Designing a minibinder against a thioredoxin from Aliicoccus persicus

This site on the thioredoxin of Aliicoccus persicus posed a problem of mixed chemistry. Its mostly helical surface placed hydrophobic side chains beside charged ones, so a binder had to cover nonpolar patches without stranding the neighboring charges away from water. All structures and binding effects described here were computed predictions, plausible but never measured.

Target sequence: MRNELSTTEVSSIIQSKSRVIIFGFAPICMTCEISHRMLKIVQETLKFKFYSIDLNYHQEWVQQEQLMSVPVLLLIEDGKIIDRIYAFRDVSYLFEKLENFTVDEQN

Starting binder sequence: MPKLKKSESKEERRRKKRKWIRGPVAEFLKKLDPLDRERREVERKGGDSPESRKQVDKIFERMSKLAKKYGVPYQPYRDGFKQ

Backbone model:
């Protein structure tokens, strides 16, 4: 059984750094699998950390933050979601979005 | 994945990464798509049976060889969204 993150752990992650990246998924989700594959490749190229959260266990947060579907990539800055990416499109698009968000981590 | 030199500027390293993403990685993902469809069809028809698992393992081997051919750090897996 995979460990699911608690509400407290998710809150801690959101507050842990000035910039946080969260991949929101659900089990048995083909588009989540495809998107995660692209994300992992981009991660290896840009060397950033992200967290994977099964949104089925966070329905209150999902509603509060108006998370509309899975997969979603959440770009979080200073504890606030500043971008919600639902259409991962292709690896080039994803690289461009994350390159700008992670540039300071590469310094 | 491109080899990056310590003497290269940050812009040069980013340019190499971008070129690799737009070329080999993009091409790898195009060629991976039919293998992934084949895997999903095997799983749809056979579920988690021993025969289905054996067929999927062979498809995973083909995916891994393709990744090595293109120099892409990809490993097929059955479950989980590892971070």
């Amino acid at each position: 059984m995979r460990n699911e993150l608690s509400t407290t752990e998710v809150s801690s992650i959101i507050q842990s750094k000035s910039r946080v990246i969260i991949f929101g998924f659900a089990p048995i989700c083909m588009t989540c699998e495809i998107s995660h594959r692209m994300l992992k490749i981009v991660q290896e190229t840009l060397k950033f950390k992200f967290y994977s959260i099964d949104l089925n266990y966070h329905q209150e947060w999902v509603q509060q933050e108006q998370l509309m579907s899975v997969p979603v990539l959440l770009l979080i800055e200073d504890g606030k979601i500043i971008d919600r990416i639902y259409a991962f499109r292709d690896v080039s698009y994803l690289f461009e979005k994350l390159e700008n968000f992670t540039v300071d981590e590469q310094n | 994945m491109p080899k990056l030199k310590k003497s290269e500027s940050k812009e040069e390293r980013r340019r190499k990464k971008r070129k690799w993403i737009r070329g080999p990685v993009a091409e790898f993902l195009k060629k991976l798509d039919p293998l992934d469809r084949e895997r999903r069809e095997v799983e749809r028809k056979g579920g988690d049976s021993p025969e289905s698992r054996k067929q999927v393992d062979k498809i995973f081997e083909r995916m891994s060889k393709l990744a090595k051919k293109y120099g892409v750090p990809y490993q097929p897996y059955r479950d989980g969204f590892k971070q």

The 83-residue binder laid its first helix across the target's Arg37, Ile41, Thr45, Val91 and Phe95. Its C-terminal loop ran past the target's Glu44 and reached Phe23, Phe25 and His36. A script chose mutations, always in the binder, and each round was compared with the best design so far.

In round 1, p.Arg14Phe + p.Lys17Arg lowered predicted affinity. Binder Arg14 had only grazed the target's Glu99 and Val103, and the new phenylalanine lay against Glu99, an unpromising partner for a nonpolar ring. Binder Arg17 still packed on the target's Thr45 and Phe95 but lacked the lysine's hydrogen bond to the Thr45 backbone. Either mutation could have been responsible, and neither was kept.

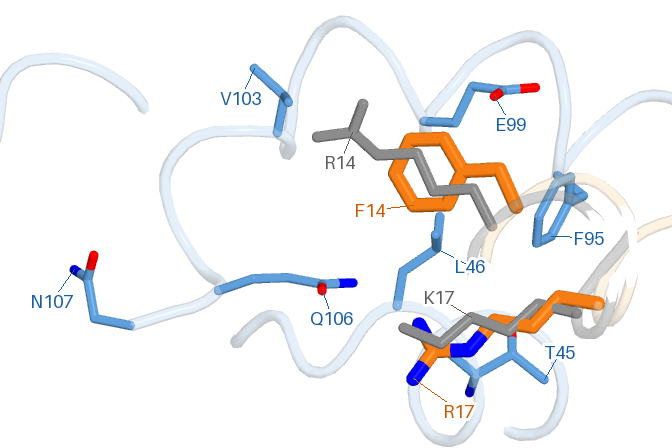
Binder p.Arg14Phe + p.Lys17Arg near target Thr45, Phe95 and Glu99, with old side chains gray, new ones orange and target residues blue. Only one of the repeated predictions is pictured each time, with dashes for its possible hydrogen bonds; a bond that most other predictions lack is treated as absent in the text.

Round 2 introduced p.Arg18Gln + p.Arg37Ile, and computed binding went up. Binder Gln18 stayed against the target's Phe95 while giving up the arginine's salt bridge with Glu99. The binder's position 37, not to be confused with the target's Arg37, had no steady contact before or after. Elsewhere, binder Arg14, Trp20 and Tyr77 gained packing on target Phe95, Ile41 and His36, respectively, while Leu29 left Val91. Better packing may have outweighed the lost charge pair, though the credit could not be divided. Both mutations were carried forward.

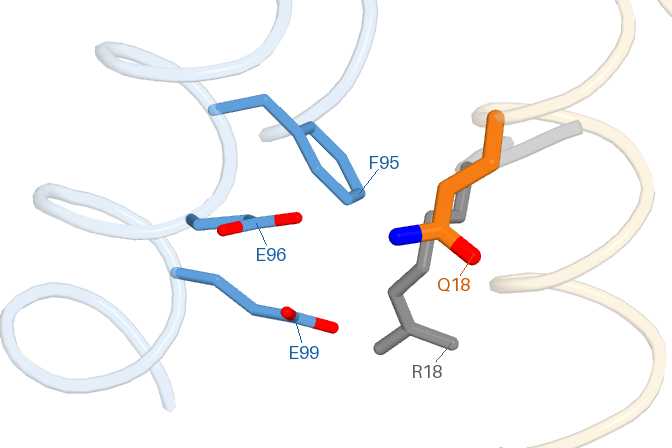
Binder p.Arg18Gln with target Phe95, Glu96 and Glu99.

The calculation disfavored p.Phe81Asp in round 3. Binder Phe81 had nestled among the target's Phe23, Phe25, Cys32, Glu33 and His36, with its backbone hydrogen-bonded to Ser52. Aspartate held none of these contacts, the binder shifted, and its Lys82 and Gln83 lost backbone hydrogen bonds. A short, charged side chain was probably ill suited to a largely nonpolar patch bordered by a glutamate.

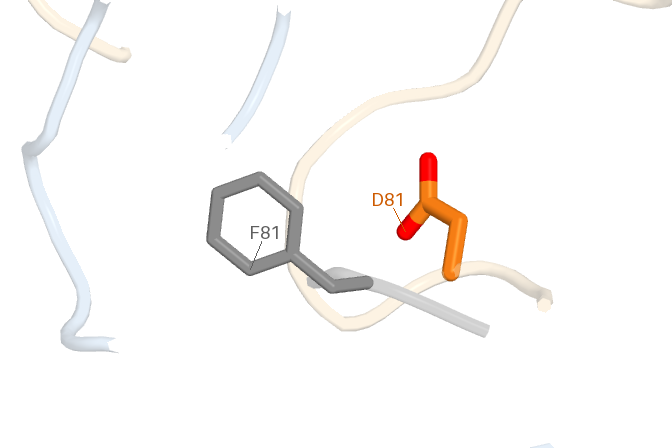
Binder p.Phe81Asp, with the old binder laid onto the new pose and no target residue close enough to draw.

With p.Met1Asn + p.Gln83Met in round 4, predicted affinity fell sharply. Binder Met1 had rested on the target's Glu44, whereas asparagine found no steady partner. At the other terminus, Gln83 had packed on target Phe50 and Tyr51 and made a backbone hydrogen bond to Lys40; methionine moved to Phe25 and Ser52. Binder Leu29 and Tyr77 also lost packing. Disturbing both ends may have loosened the fit more widely.

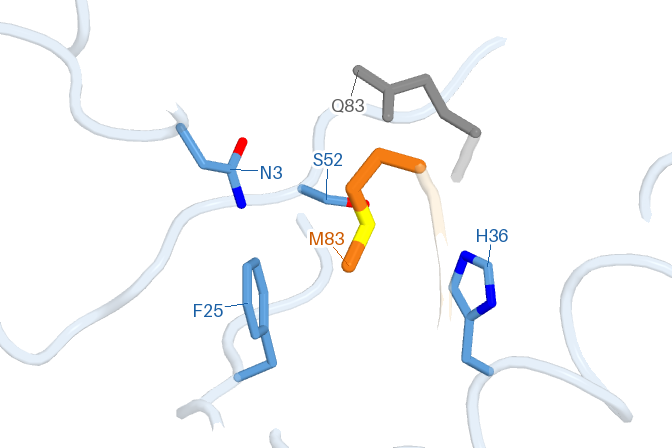
Binder p.Gln83Met near target Phe25, His36 and Ser52, with the old binder laid onto the new pose.

Round 5 tested p.Pro73Arg alone, which was predicted to be very harmful. Binder Pro73 had packed on the target's Glu44, so arginine might have seemed a natural salt-bridge partner. Yet the complex could no longer be placed with confidence. Proline restricts the backbone, and that restraint may have shaped the loop for binding.

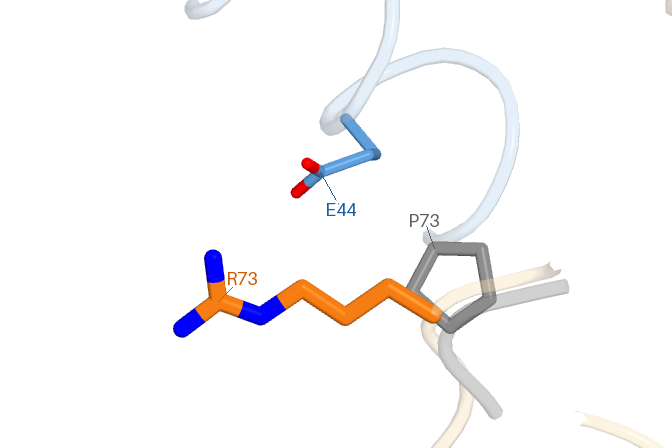
Binder p.Pro73Arg beside target Glu44.

In round 6, p.Met1Val + p.Tyr77Trp left computed binding about level. Valine only brushed the target's Glu44, where methionine had packed. Binder Trp77 exchanged the tyrosine's hydrogen bond and packing with target His36 for packing on Glu33. These original contacts seemed dispensable, at least in this combination, but the pair was not adopted.

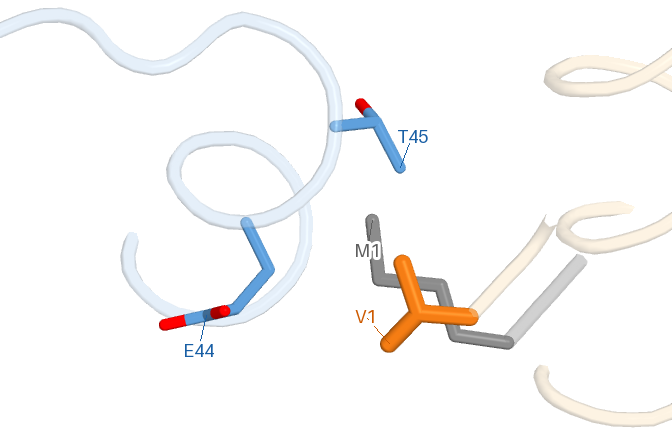
Binder p.Met1Val near target Glu44 and Thr45.

Round 7 brought p.Lys10Asp + p.Phe81Met, and predicted affinity dropped steeply. Binder position 10 had no steady target contact with either residue. Met81 covered the same target patch as phenylalanine, from Phe23 to His36, and added a backbone hydrogen bond to His36. Elsewhere, binder Met1 came off target Glu44 and Val25 off Ile41. The local contacts did not explain so large a loss, although reversing the charge at position 10 could have acted indirectly.

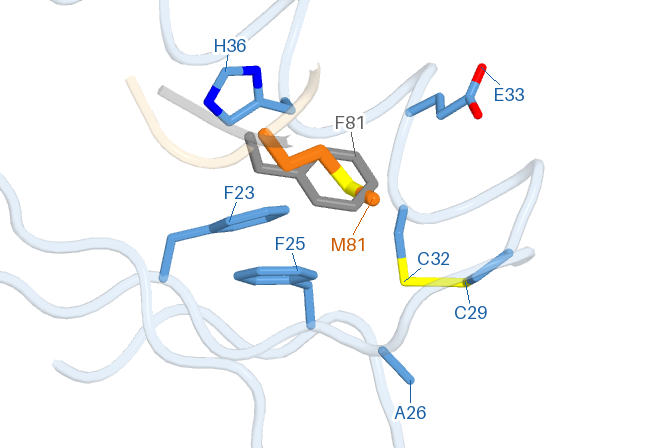
Binder p.Phe81Met among target Phe23, Phe25, Cys32, Glu33 and His36.

The pair in round 8, p.Asp36Gln + p.Pro73Tyr, was strongly disfavored by the calculation. Binder Asp36 had formed a salt bridge with the target's Arg37, despite lying near the like charge of Glu33. Glutamine removed that charge while tyrosine replaced the proline on target Glu44, and no reliable arrangement emerged. This resembled round 5, so losing the proline may have been sufficient, leaving the role of Asp36 unresolved.

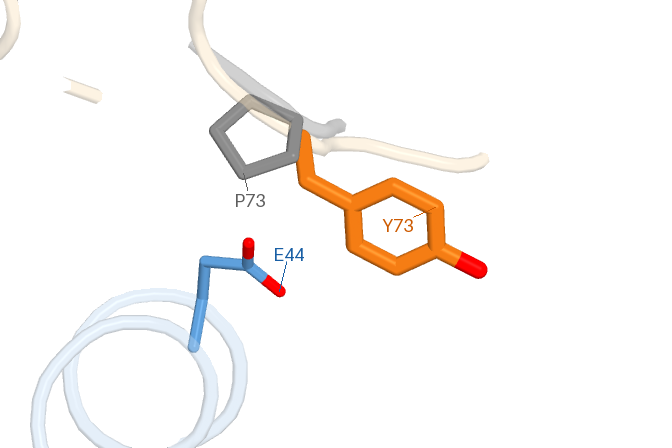
Binder p.Pro73Tyr beside target Glu44.

In round 9, p.Lys17Thr raised predicted affinity. Threonine preserved the lysine's packing on the target's Thr45 and Phe95 but dropped its hydrogen bond to the Thr45 backbone, and binder Arg14 slipped off Phe95. With no contact gained, the reason was uncertain. A compact, neutral residue may have fitted this uncharged spot more cheaply than a long, flexible cation, which would also agree with the arginine in round 1. Thr17 joined the best design so far.

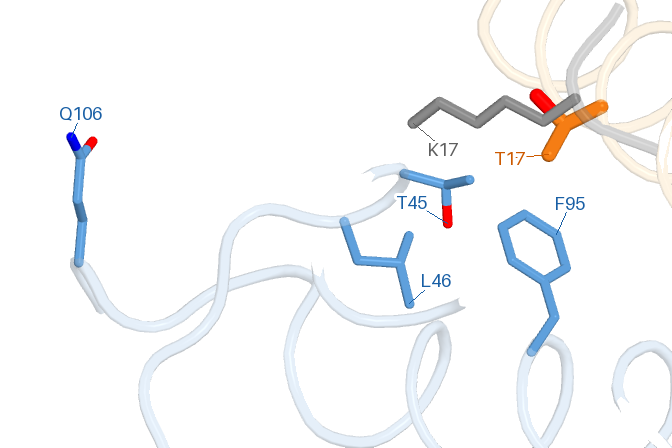
Binder p.Lys17Thr with target Thr45, Leu46 and Phe95.

Computed binding went down in round 10 with p.Met1Gly + p.Arg22Gln. Glycine gave up the methionine's packing on the target's Glu44 and Thr45. Binder Arg22 had made a hydrogen bond to target Ser92 and a salt bridge with Glu96, while the shorter, neutral glutamine scarcely reached Ser92. Since weakened packing at position 1 had been tolerated in round 6, the arginine was a reasonable but unproven suspect.

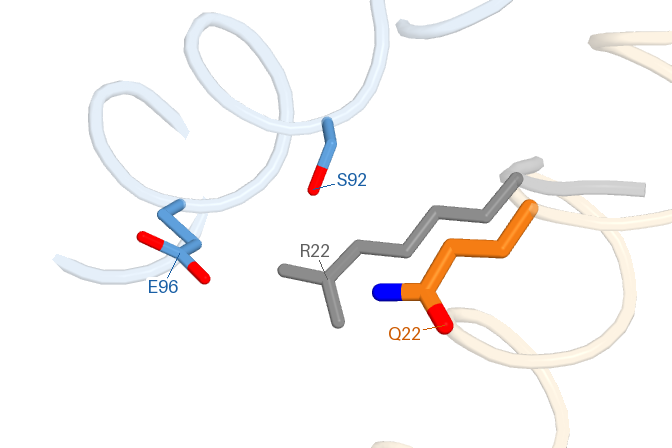
Binder p.Arg22Gln near target Ser92 and Glu96.

Round 11 combined p.Arg40Phe + p.Tyr77Met, which was predicted to be helpful. Binder Arg40 had packed on the target's Met30 and formed a salt bridge with Glu33. Phenylalanine spread across Cys29, Met30 and Glu33, a plausible match for the sulfur-containing side chains, and binder Arg39 still paired with Glu33. Met77 abandoned the tyrosine's contacts with target His36 and made no steady new ones. Both mutations were kept, though the more visible contact did not establish which had helped.

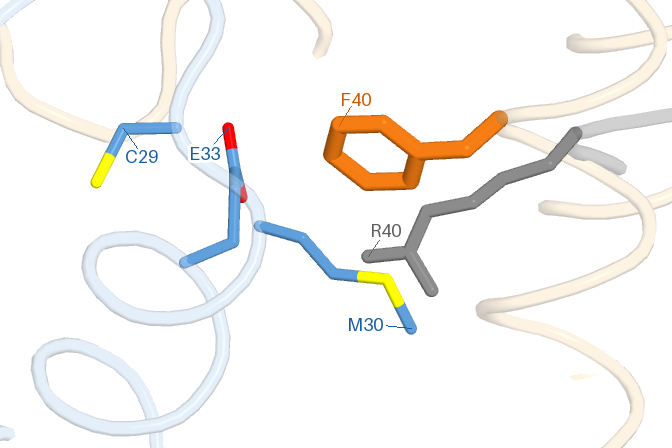
Binder p.Arg40Phe with target Cys29, Met30 and Glu33.

In round 12, p.Arg22Asn + p.Pro73Val sent computed binding far down. Binder Asn22 lost the arginine's bonds to the target's Ser92 and Glu96. The binder shifted, leaving Val73 away from target Glu44 and just grazing Met30, and Phe40 lost Cys29 and Glu33. Both mutated positions had appeared in earlier predicted losses, so both may have contributed.

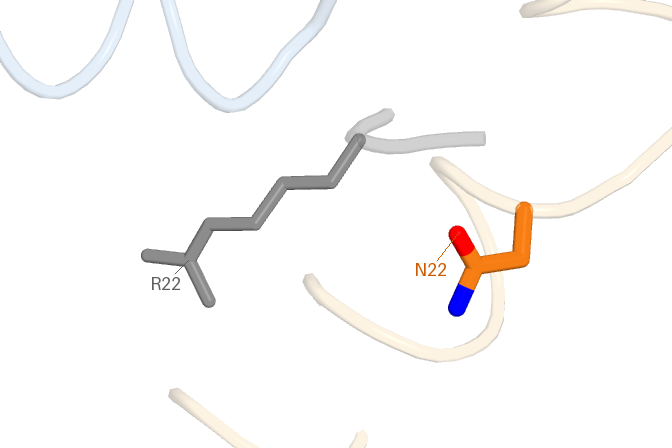
Binder p.Arg22Asn, with the old binder laid onto the new pose and no target residue near enough to draw.

Round 13 tried p.Arg39Met + p.Phe40Met, which was predicted to be harmless. Binder Met39 lost the salt bridge with the target's Glu33, and Met40 retained only Met30 from the phenylalanine's patch. The bridge may have been worth little, as often happens when water competes for both charges. Without a gain, the pair was set aside.

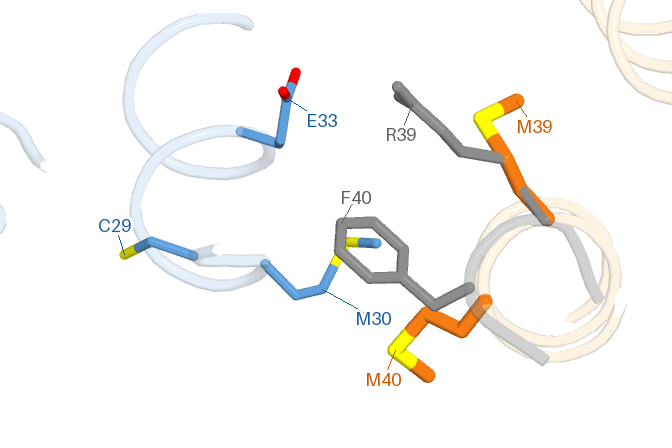
Binder p.Arg39Met + p.Phe40Met near target Cys29, Met30 and Glu33.

Predicted affinity also held steady with p.Phe40Leu in round 14. Leucine packed on the target's Met30 but no longer on Cys29 or Glu33. This single mutation suggested that the ring's broader coverage added little, and Phe40 stayed simply because leucine was no improvement.

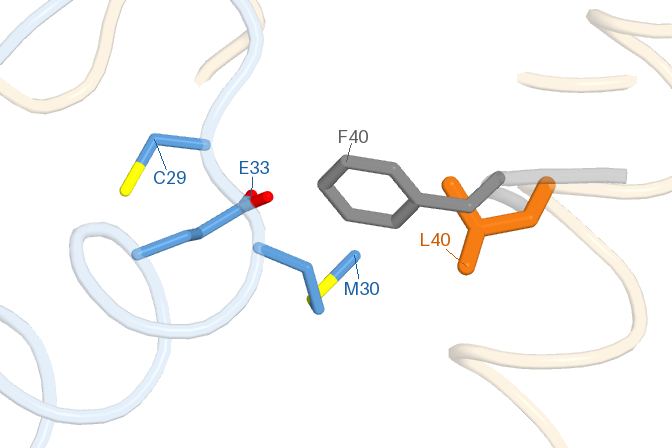
Binder p.Phe40Leu with target Cys29, Met30 and Glu33.

Round 15, p.Leu29Val + p.Phe81Asn, was disfavored by the calculation. Binder Leu29 had lain against the target's Arg37, whereas the shorter valine only skimmed Val91. Asn81 withdrew from the patch around target Phe23 and Phe25, keeping a faint touch on His36, and binder Trp20 lost Ile41. As with aspartate, a small polar residue seemed unable to fill the space at position 81, although Val29 may have shared the blame.

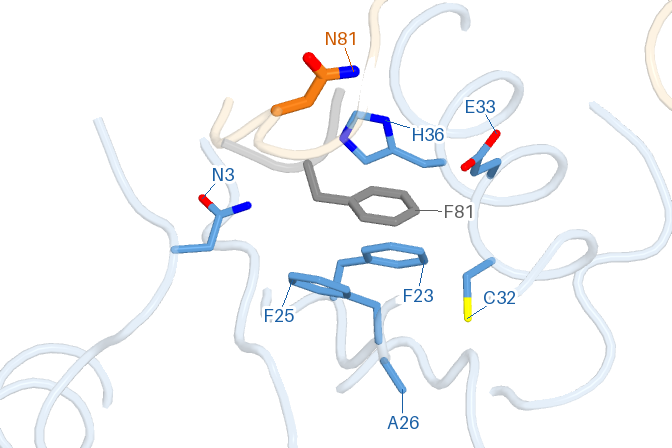
Binder p.Phe81Asn near target Phe23, Phe25, Cys32, Glu33 and His36.

In round 16, p.Ile37Thr + p.Phe40Leu made little difference to computed binding and was not retained. Binder Ile37 had just brushed the target's Met30, and threonine had no steady contact. Leu40 again packed on Met30 alone. Read alongside round 14, this suggested that binder position 37 did not need a hydrophobic residue.

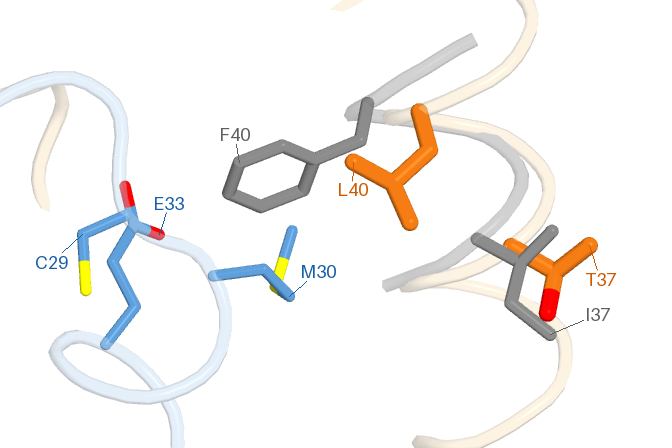
Binder p.Ile37Thr + p.Phe40Leu near target Cys29, Met30 and Glu33.

The conservative mutation p.Val25Ile lowered predicted affinity in round 17. Both side chains packed on the target's Ile41 and Val91, so the contacts offered no explanation. Isoleucine's extra carbon may have crowded a space that valine already filled.

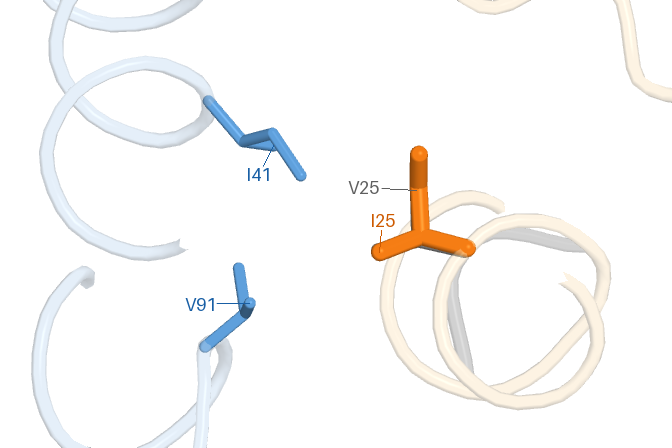
Binder p.Val25Ile with target Ile41 and Val91.

Round 18 paired p.Phe40Arg + p.Phe81Met, and computed binding was essentially unchanged. The restored binder Arg40 packed on the target's Met30 without its former salt bridge. Met81 lost target Phe23 but kept Phe25, Cys32, Glu33 and His36. Methionine thus seemed an acceptable filler, casting suspicion on Asp10 in round 7. The tolerance of Arg40 likewise hinted that Met77 had mattered in round 11, though neither inference was tested with a single mutation.

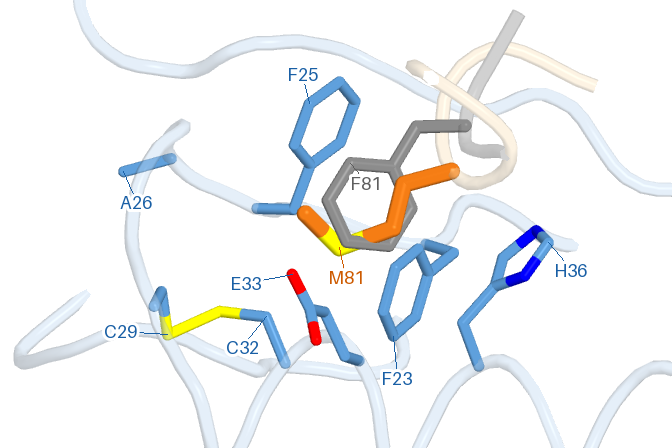
Binder p.Phe81Met among target Phe23, Phe25, Cys32, Glu33 and His36.

The best design overall was the one from round 11, carrying p.Lys17Thr + p.Arg18Gln + p.Arg37Ile + p.Arg40Phe + p.Tyr77Met. Its predicted affinity was far above that of the start, and its interface was modelled with confidence.

Final binder sequence: MPKLKKSESKEERRRKTQKWIRGPVAEFLKKLDPLDIERFEVERKGGDSPESRKQVDKIFERMSKLAKKYGVPYQPMRDGFKQ

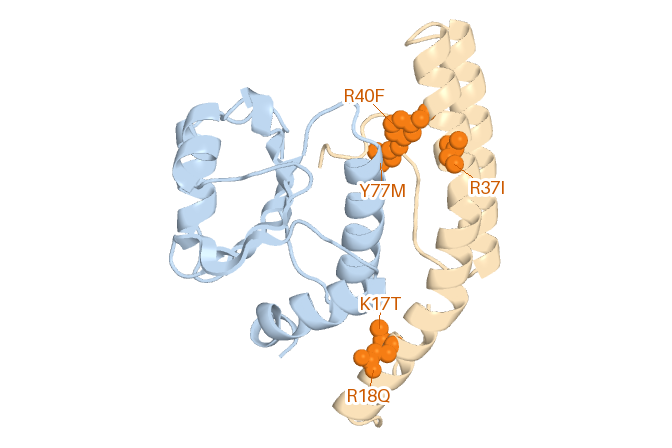
The whole final complex, with the target pale blue, the binder pale orange and side chains that differ from the start as orange spheres.

Taken together, the predictions favored close nonpolar packing on the target's Ile41, Thr45, Val91 and Phe95. Binder Thr17 and Val25 suited this surface, with threonine preferred to lysine and valine to isoleucine, alongside Gln18 and the untested Trp20 and Ile21. The target's patch around Phe25 and His36 called for a large nonpolar residue at binder position 81, phenylalanine or possibly methionine. The loop beside target Glu44 fared best with Pro73. Arg22 facing target Ser92 and Glu96, and Leu29 and Asp36 facing target Arg37, appeared worth preserving, although each was changed only in combination. Binder positions 37, 39 and 40 were permissive. The calculations argued against replacing Pro73, placing small polar residues at 81, enlarging Val25 or altering both termini together, and gave no reason to prize every salt bridge.